# Reviewing a minibinder against a DUF2849 protein

A strand-borne tyrosine, with a phenylalanine and an isoleucine nearby, marks the binding site on this target, a DUF2849 domain-containing protein from Paracoccaceae. The design is a helical minibinder of 86 residues that meets the site with helices 3 and 4.

Target sequence: MSDPVYKIVTANALTSGDVVYLTGSDDWSPEIVEAEFIDDAEHAESRLVAAQRQTHLVVGPYLADVTITANGPVPVTRREALRASGPSIAFGAESASRPTAIAAE

Starting binder: SNEEELKLKNIKLDIKILKKMKEIAKKGGKDAVKELEKLIDKIKDKKLKKLMKKKVKAVKKDPSPRSFRQLIIFVKIMIMIKELQQ

The two are predicted to dock like this:
């Protein structure tokens, strides 16, 4: 009964701080649907290592899990889902929804 | 409404195209990229078409078995999304 889960590499753009995703073309996109979706753990680790070398483009690359919905790929964890859906790129990454959602105003 | 009927028809057409693309990618070979590019032109969903162009371009740059496998995964995901939208 488990839905398939895919790995993606995500980071923050060095200059803008925007949430970005590693594509299969070795560039970075703010659109999660453009990410390279990976079903092999060894390949996922290889792609993370490659992303870690791009210190001139991104900060803090790591692997995240996504599942598939009618609205497209969605991160498995709520924290990553909020990070991906950010209402404004100016919010940046934050801990999961806090009662005092400051930037929502 | 007629708009909703057209949307559903386009989803079904795009699923058929995506399934053909999956089979071409599984087969691979030197003509696969050309066949994939022809099918992209038939995709009705403009966002999907643009995205598929990027994914097939990546395979064209590196037509290795791993690149075709990654395309197959992507196409399977797009089929799943479209089927959920029906």
């Amino acid at each position: 009964m488990s839905d398939p889960v895919y790995k993606i590499v995500t980071a923050n753009a060095l200059t803008s701080g925007d949430v970005v995703y590693l594509t299969g073309s070795d560039d970075w996109s703010p659109e999660i649907v453009e990410a390279e979706f990976i079903d092999d753990a060894e390949h996922a680790e290889s792609r993370l290592v490659a992303a870690q070398r791009q210190t001139h483009l991104v900060v803090g690359p790591y692997l995240a899990d996504v599942t598939i919905t009618a609205n497209g790929p969605v991160p498995v964890t709520r924290r990553e889902a909020l990070r991906a859906s950010g209402p404004s790129i100016a919010f940046g990454a934050e801990s999961a929804s806090r009662p005092t959602a400051i930037a929502a105003e | 409404s007629n708009e909703e009927e057209l949307k559903l028809k386009n989803i079904k057409l795009d699923i058929k195209i995506l399934k053909k693309m999956k089979e071409i990618a599984k087969k691979g070979g030197k003509d696969a990229v050309k066949e994939l590019e022809k099918l992209i032109d038939k995709i009705k969903d403009k966002k999907l078409k643009k995205l598929m162009k990027k994914k097939v371009k990546a395979v064209k740059k590196d037509p290795s078995p791993r690149s075709f496998r990654q395309l197959i995964i992507f196409v399977k995901i797009m089929i799943m999304i479209k089927e959920l939208q029906q």

Every structure and binding outcome here comes from prediction, and none has been measured. Each candidate is made from, and compared with, the best design so far, called the template.

## L51R

Binder L51, on helix 3, rests against target V33. Once L51R is made, the predicted interaction with the target is undermined. The arginine keeps that contact and adds salt bridges to target E31 and E34, which apparently do not make up for losing the leucine. The template keeps L51.

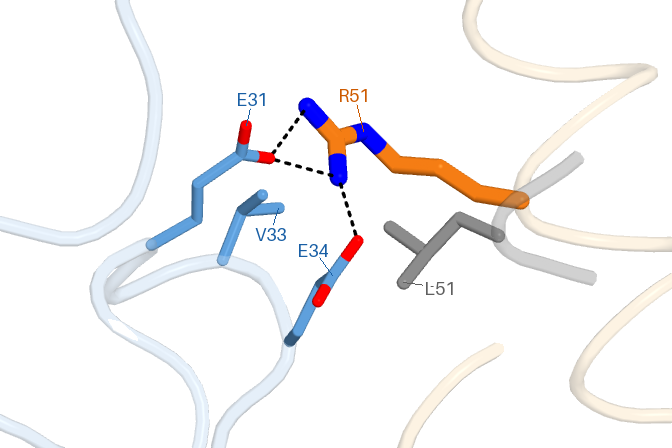
L51R beside target E31, V33 and E34, with the old side chain in gray, the new one in orange and target residues in blue. Dashes in these pictures mark polar contacts in a single prediction; the discussion ignores those that don't recur across predictions.

## M80E

On helix 4, binder M80 lies against target P4, Y6 and I68. By the model's reckoning, the M80E variant is a weaker binder than the template. The glutamate touches only I68, and the pose shifts: binder Q70 meets target E36, while binder R66 loses its hydrogen bond to target H43. Placing a charge against this nonpolar patch is probably costly, and M80 stays.

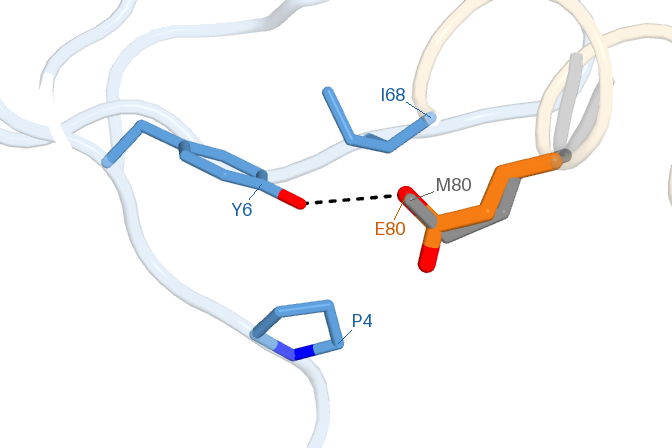
M80E with target P4, Y6 and I68.

## K54L

Binder K54, on helix 3, lies along target E34 and forms a salt bridge with it. Once K54L is introduced, the design is expected to bind more weakly. Leucine still touches E34 but cannot pair with its charge, which suggests that the salt bridge is useful. The lysine is retained.

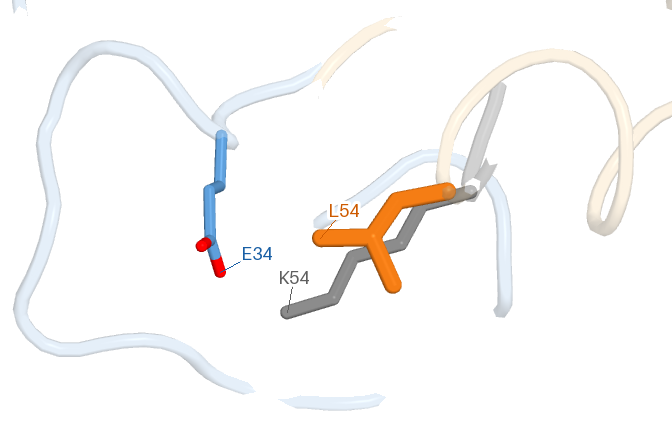
K54L with target E34.

## I73T

Binder I73, on helix 4, contacts target Y6 and D39. Carrying I73T, the binder is impaired in predicted binding relative to the template. Threonine only grazes target Y6, F37 and D39. Elsewhere, binder Q70 reaches target G24 and the binder's R66 hydrogen bond disappears. The smaller, more polar side chain probably covers the aromatic surface less well, and I73 remains.

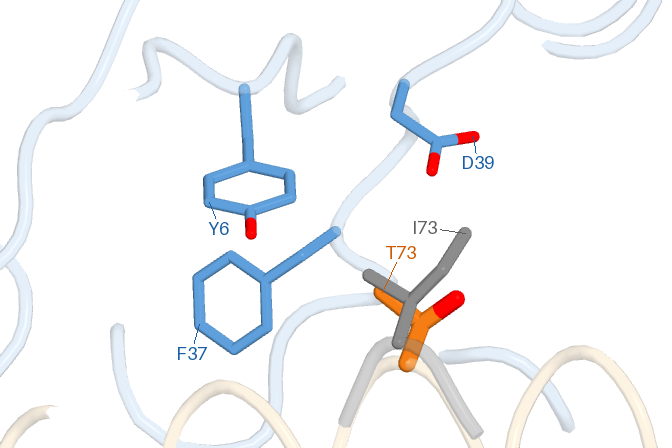
I73T with target Y6, F37 and D39.

## L51K

This candidate puts lysine in place of binder L51, the neighbor of target V33. On this prediction, L51K would make binding far weaker, and it is dropped. Lysine still meets V33, but without the salt bridges that arginine forms. An uncompensated charge at a nonpolar contact could explain the larger loss.

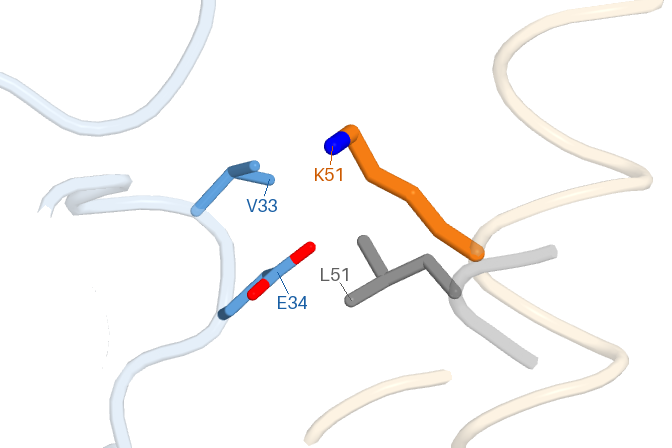
L51K with target V33 and E34.

## M80I

Isoleucine replaces binder M80, which spans target P4, Y6 and I68. Once M80I is made, the computed interaction is preserved at about the template's level, and the template keeps methionine. Like glutamate, isoleucine touches only I68, with the same gain at binder Q70 and loss at binder R66. Since those shared changes are tolerated here, glutamate's setback more likely stems from its charge or the accompanying shift in pose.

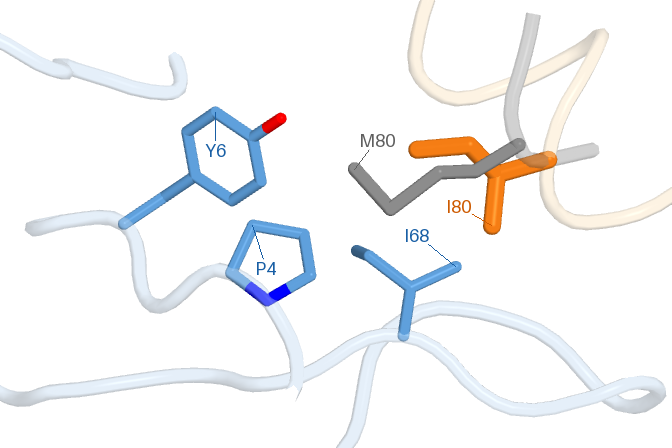
M80I with target P4, Y6 and I68.

## L51M

Here methionine takes the place of binder L51 against target V33. The model rates the L51M variant a weaker binder than the template, so leucine stays. The V33 contact persists, while binder R66 loses its bond to target H43, a loss that M80I tolerates. Charge alone therefore cannot explain this position. Leucine's compact, branched shape may fit better than any of the longer, more flexible replacements.

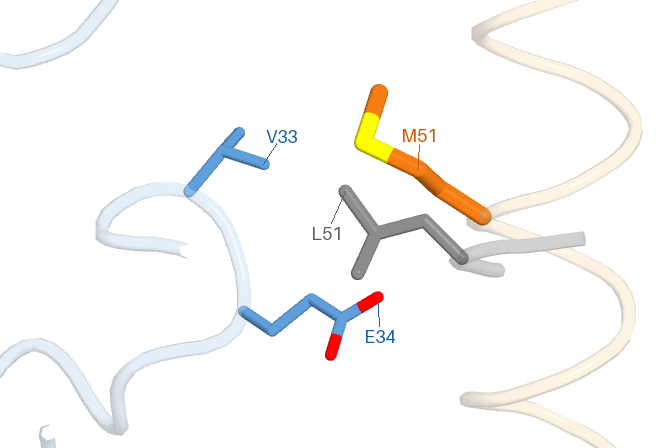
L51M with target V33 and E34.

## Q85Y

Near the end of helix 4, binder Q85 sits against target A70 and hydrogen-bonds to its backbone. With Q85Y introduced, the design becomes a weaker binder in the prediction. Tyrosine scarcely reaches A70 and loses the hydrogen bond, although binder Q70 gains contact with target E36. The rigid ring seems unable to follow this loop as glutamine does, and Q85 is kept.

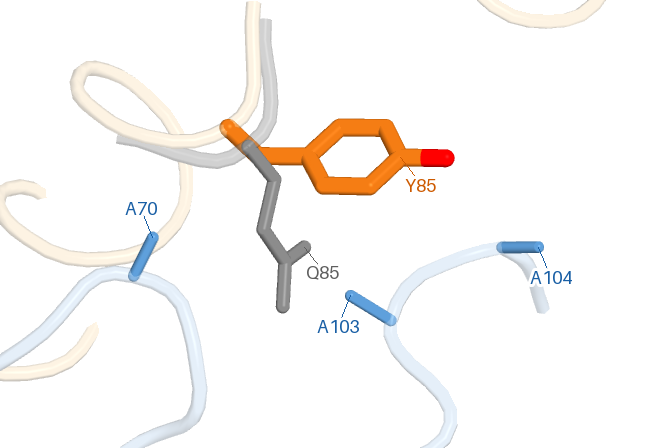
Q85Y with target A70, A103 and A104.

## F74Y

Binder F74, on helix 4, makes only glancing contact with target V33 and F37. Carrying F74Y, the binder is improved in modelled binding over the template. Tyrosine hydrogen-bonds to the V33 backbone and settles against F37, while binder K55 gains packing against target E34. The added hydroxyl plausibly anchors the ring in a better position. This candidate becomes the template.

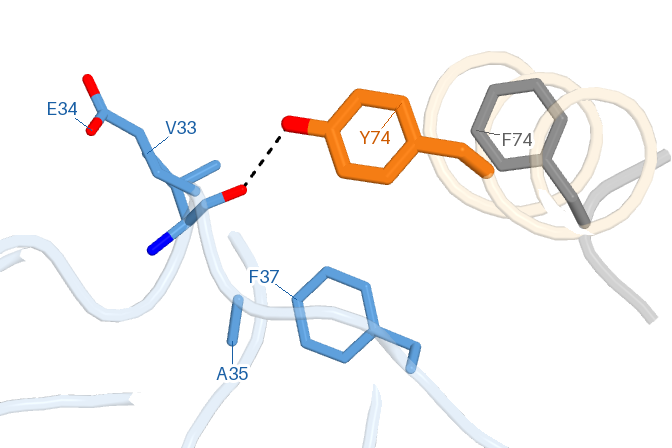
F74Y with target V33, E34, A35 and F37.

## I77W

Binder I77, on helix 4, nestles among target Y6, F37 and I68. On this prediction, I77W would make binding far weaker, and the mutation is not kept. The model cannot place the binder reliably, so there are no new contacts to interpret. Tryptophan may simply be too bulky for the space.

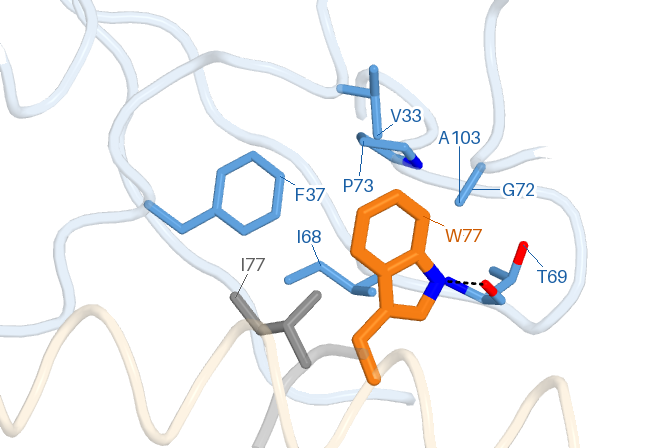
I77W with target V33, F37, I68, T69, G72, P73 and A103.

## L84T

Binder L84, on helix 4, covers target loop residues T69 and A70. Once L84T is made, the predicted interaction is severely undermined. Threonine holds on to A70 but loses T69, probably because it lacks the reach and nonpolar surface to cover the loop. The template retains L84.

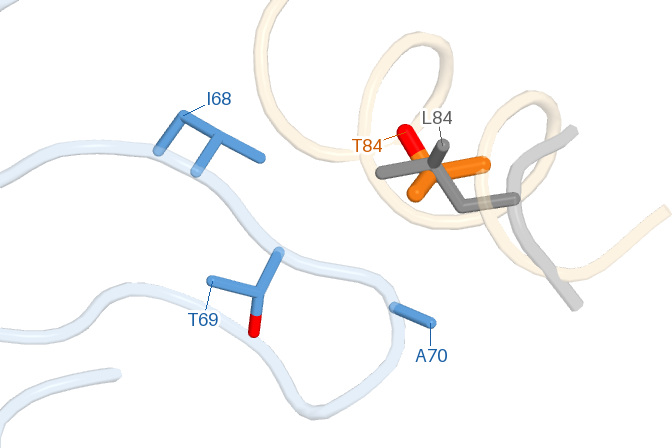
L84T with target I68, T69 and A70.

## Y74M

Methionine replaces binder Y74, which bonds to the backbone of target V33 and leans on target F37. By the model's reckoning, the Y74M variant binds more weakly than the template. Methionine preserves the F37 contact but not the hydrogen bond. Both it and phenylalanine lack the hydroxyl, which points to that group as tyrosine's advantage. Y74 is carried forward.

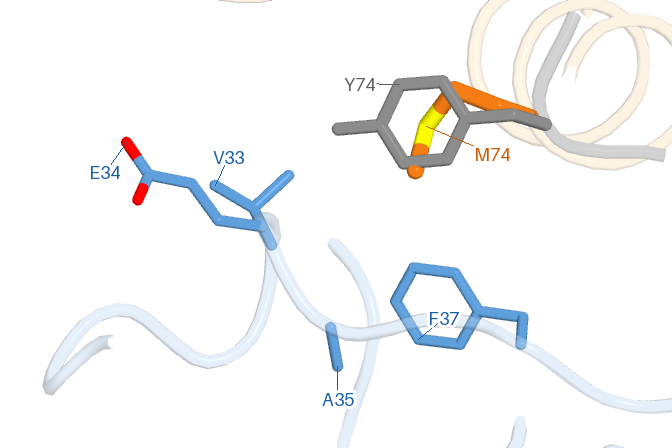
Y74M with target V33, E34, A35 and F37.

## Q85F

Phenylalanine replaces binder Q85, the hydrogen-bond partner of the target's A70 backbone. Once Q85F is introduced, the design is expected to be a far weaker binder, and glutamine stays. Like tyrosine, the ring only brushes A70 and makes no bond to it, the likely cause of both losses. The contacts do not explain why this loss is larger, and the two candidates come from different templates.

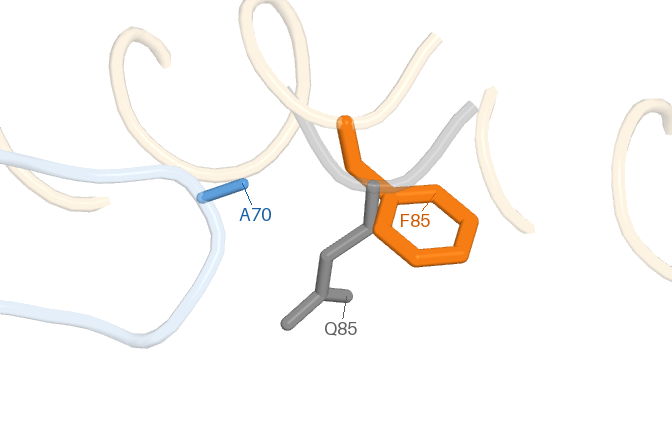
Q85F with target A70.

## I77V

Valine replaces binder I77 amid target Y6, F37 and I68. Carrying I77V, the binder improves on the template in predicted binding. Valine keeps the same partners with one carbon fewer, so the contacts alone do not explain the gain. Taken with the tryptophan result, it suggests a tight space where a smaller side chain lets the helix seat more comfortably. This candidate becomes the template.

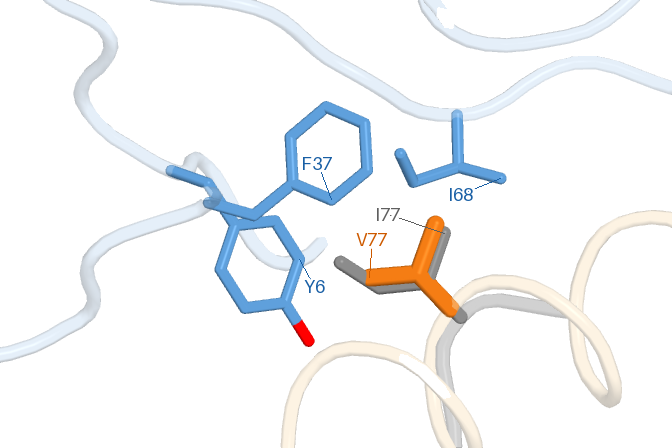
I77V with target Y6, F37 and I68.

## K53A

Binder K53, on helix 3, has no consistent contact with the target. On this prediction, K53A would make binding essentially no different. Alanine also finds no lasting partner, as expected for a position outside the interface. The template keeps K53.

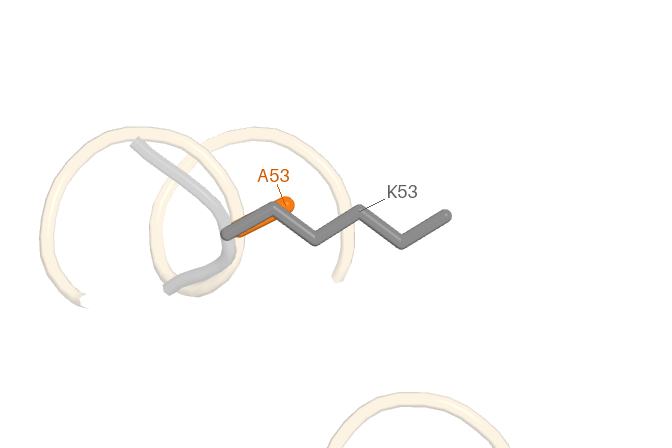
K53A, with no target residue near enough to draw.

## K7R

Binder K7 lies on helix 1 and does not steadily engage the target. Once K7R is made, the modelled interaction remains much as in the template. Arginine keeps the positive charge and likewise makes no stable contact, which probably explains the neutral result. The mutation is not adopted.

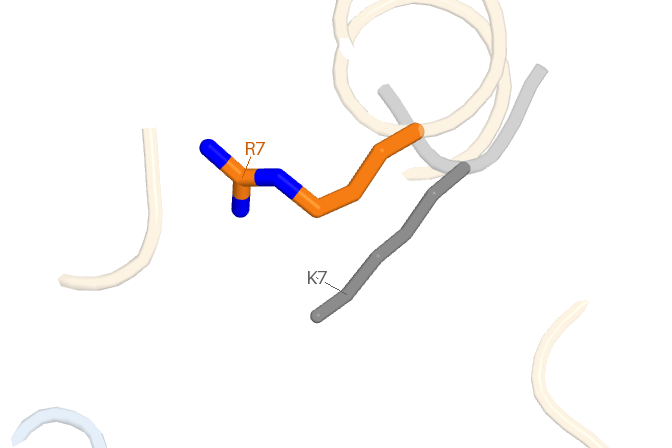
K7R, with no target residue close enough to show.

## The design carrying F74Y and I77V

The best design overall has this sequence: SNEEELKLKNIKLDIKILKKMKEIAKKGGKDAVKELEKLIDKIKDKKLKKLMKKKVKAVKKDPSPRSFRQLIIYVKVMIMIKELQQ

It combines F74Y and I77V, and it is predicted to bind far better than the starting design, with a confidently modelled interface. In this complex, binder Q70 touches target G24 and hydrogen-bonds to target E36. The starting bond between binder R66 and target H43 is absent, so it appears dispensable.

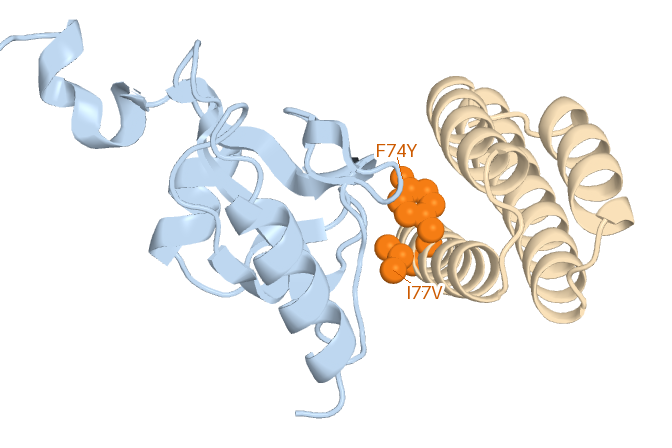
The whole final complex, with the target in pale blue, the binder in pale orange and side chains that differ from the start as orange spheres.

## What this target wants from a binder

The predictions favor a nonpolar helix face laid across target Y6, F37 and I68, with side chains sized to fit. On the binder, that means isoleucine over threonine at 73, a small valine at 77, and methionine or isoleucine at 80. Binder L84 extends this face over the target's T69 and A70, alongside binder I81, whose contribution is untested.

Around that core, the predictions favor hydrogen bonds to the target's backbone, from binder Y74 to V33 and from binder Q85 to A70. On helix 3, they favor leucine at 51 against target V33 and lysine at 54 paired with target E34. The mutations at binder positions 7 and 53 make little computed difference.

The changes to avoid, on these predictions, are tryptophan's bulk at 77, a negative charge at 80, short polar side chains at 73 or 84, aromatic rings at 85, and loss of the hydroxyl at 74 or the charge at 54. Long, flexible replacements at 51 are also disfavored, even when they add salt bridges.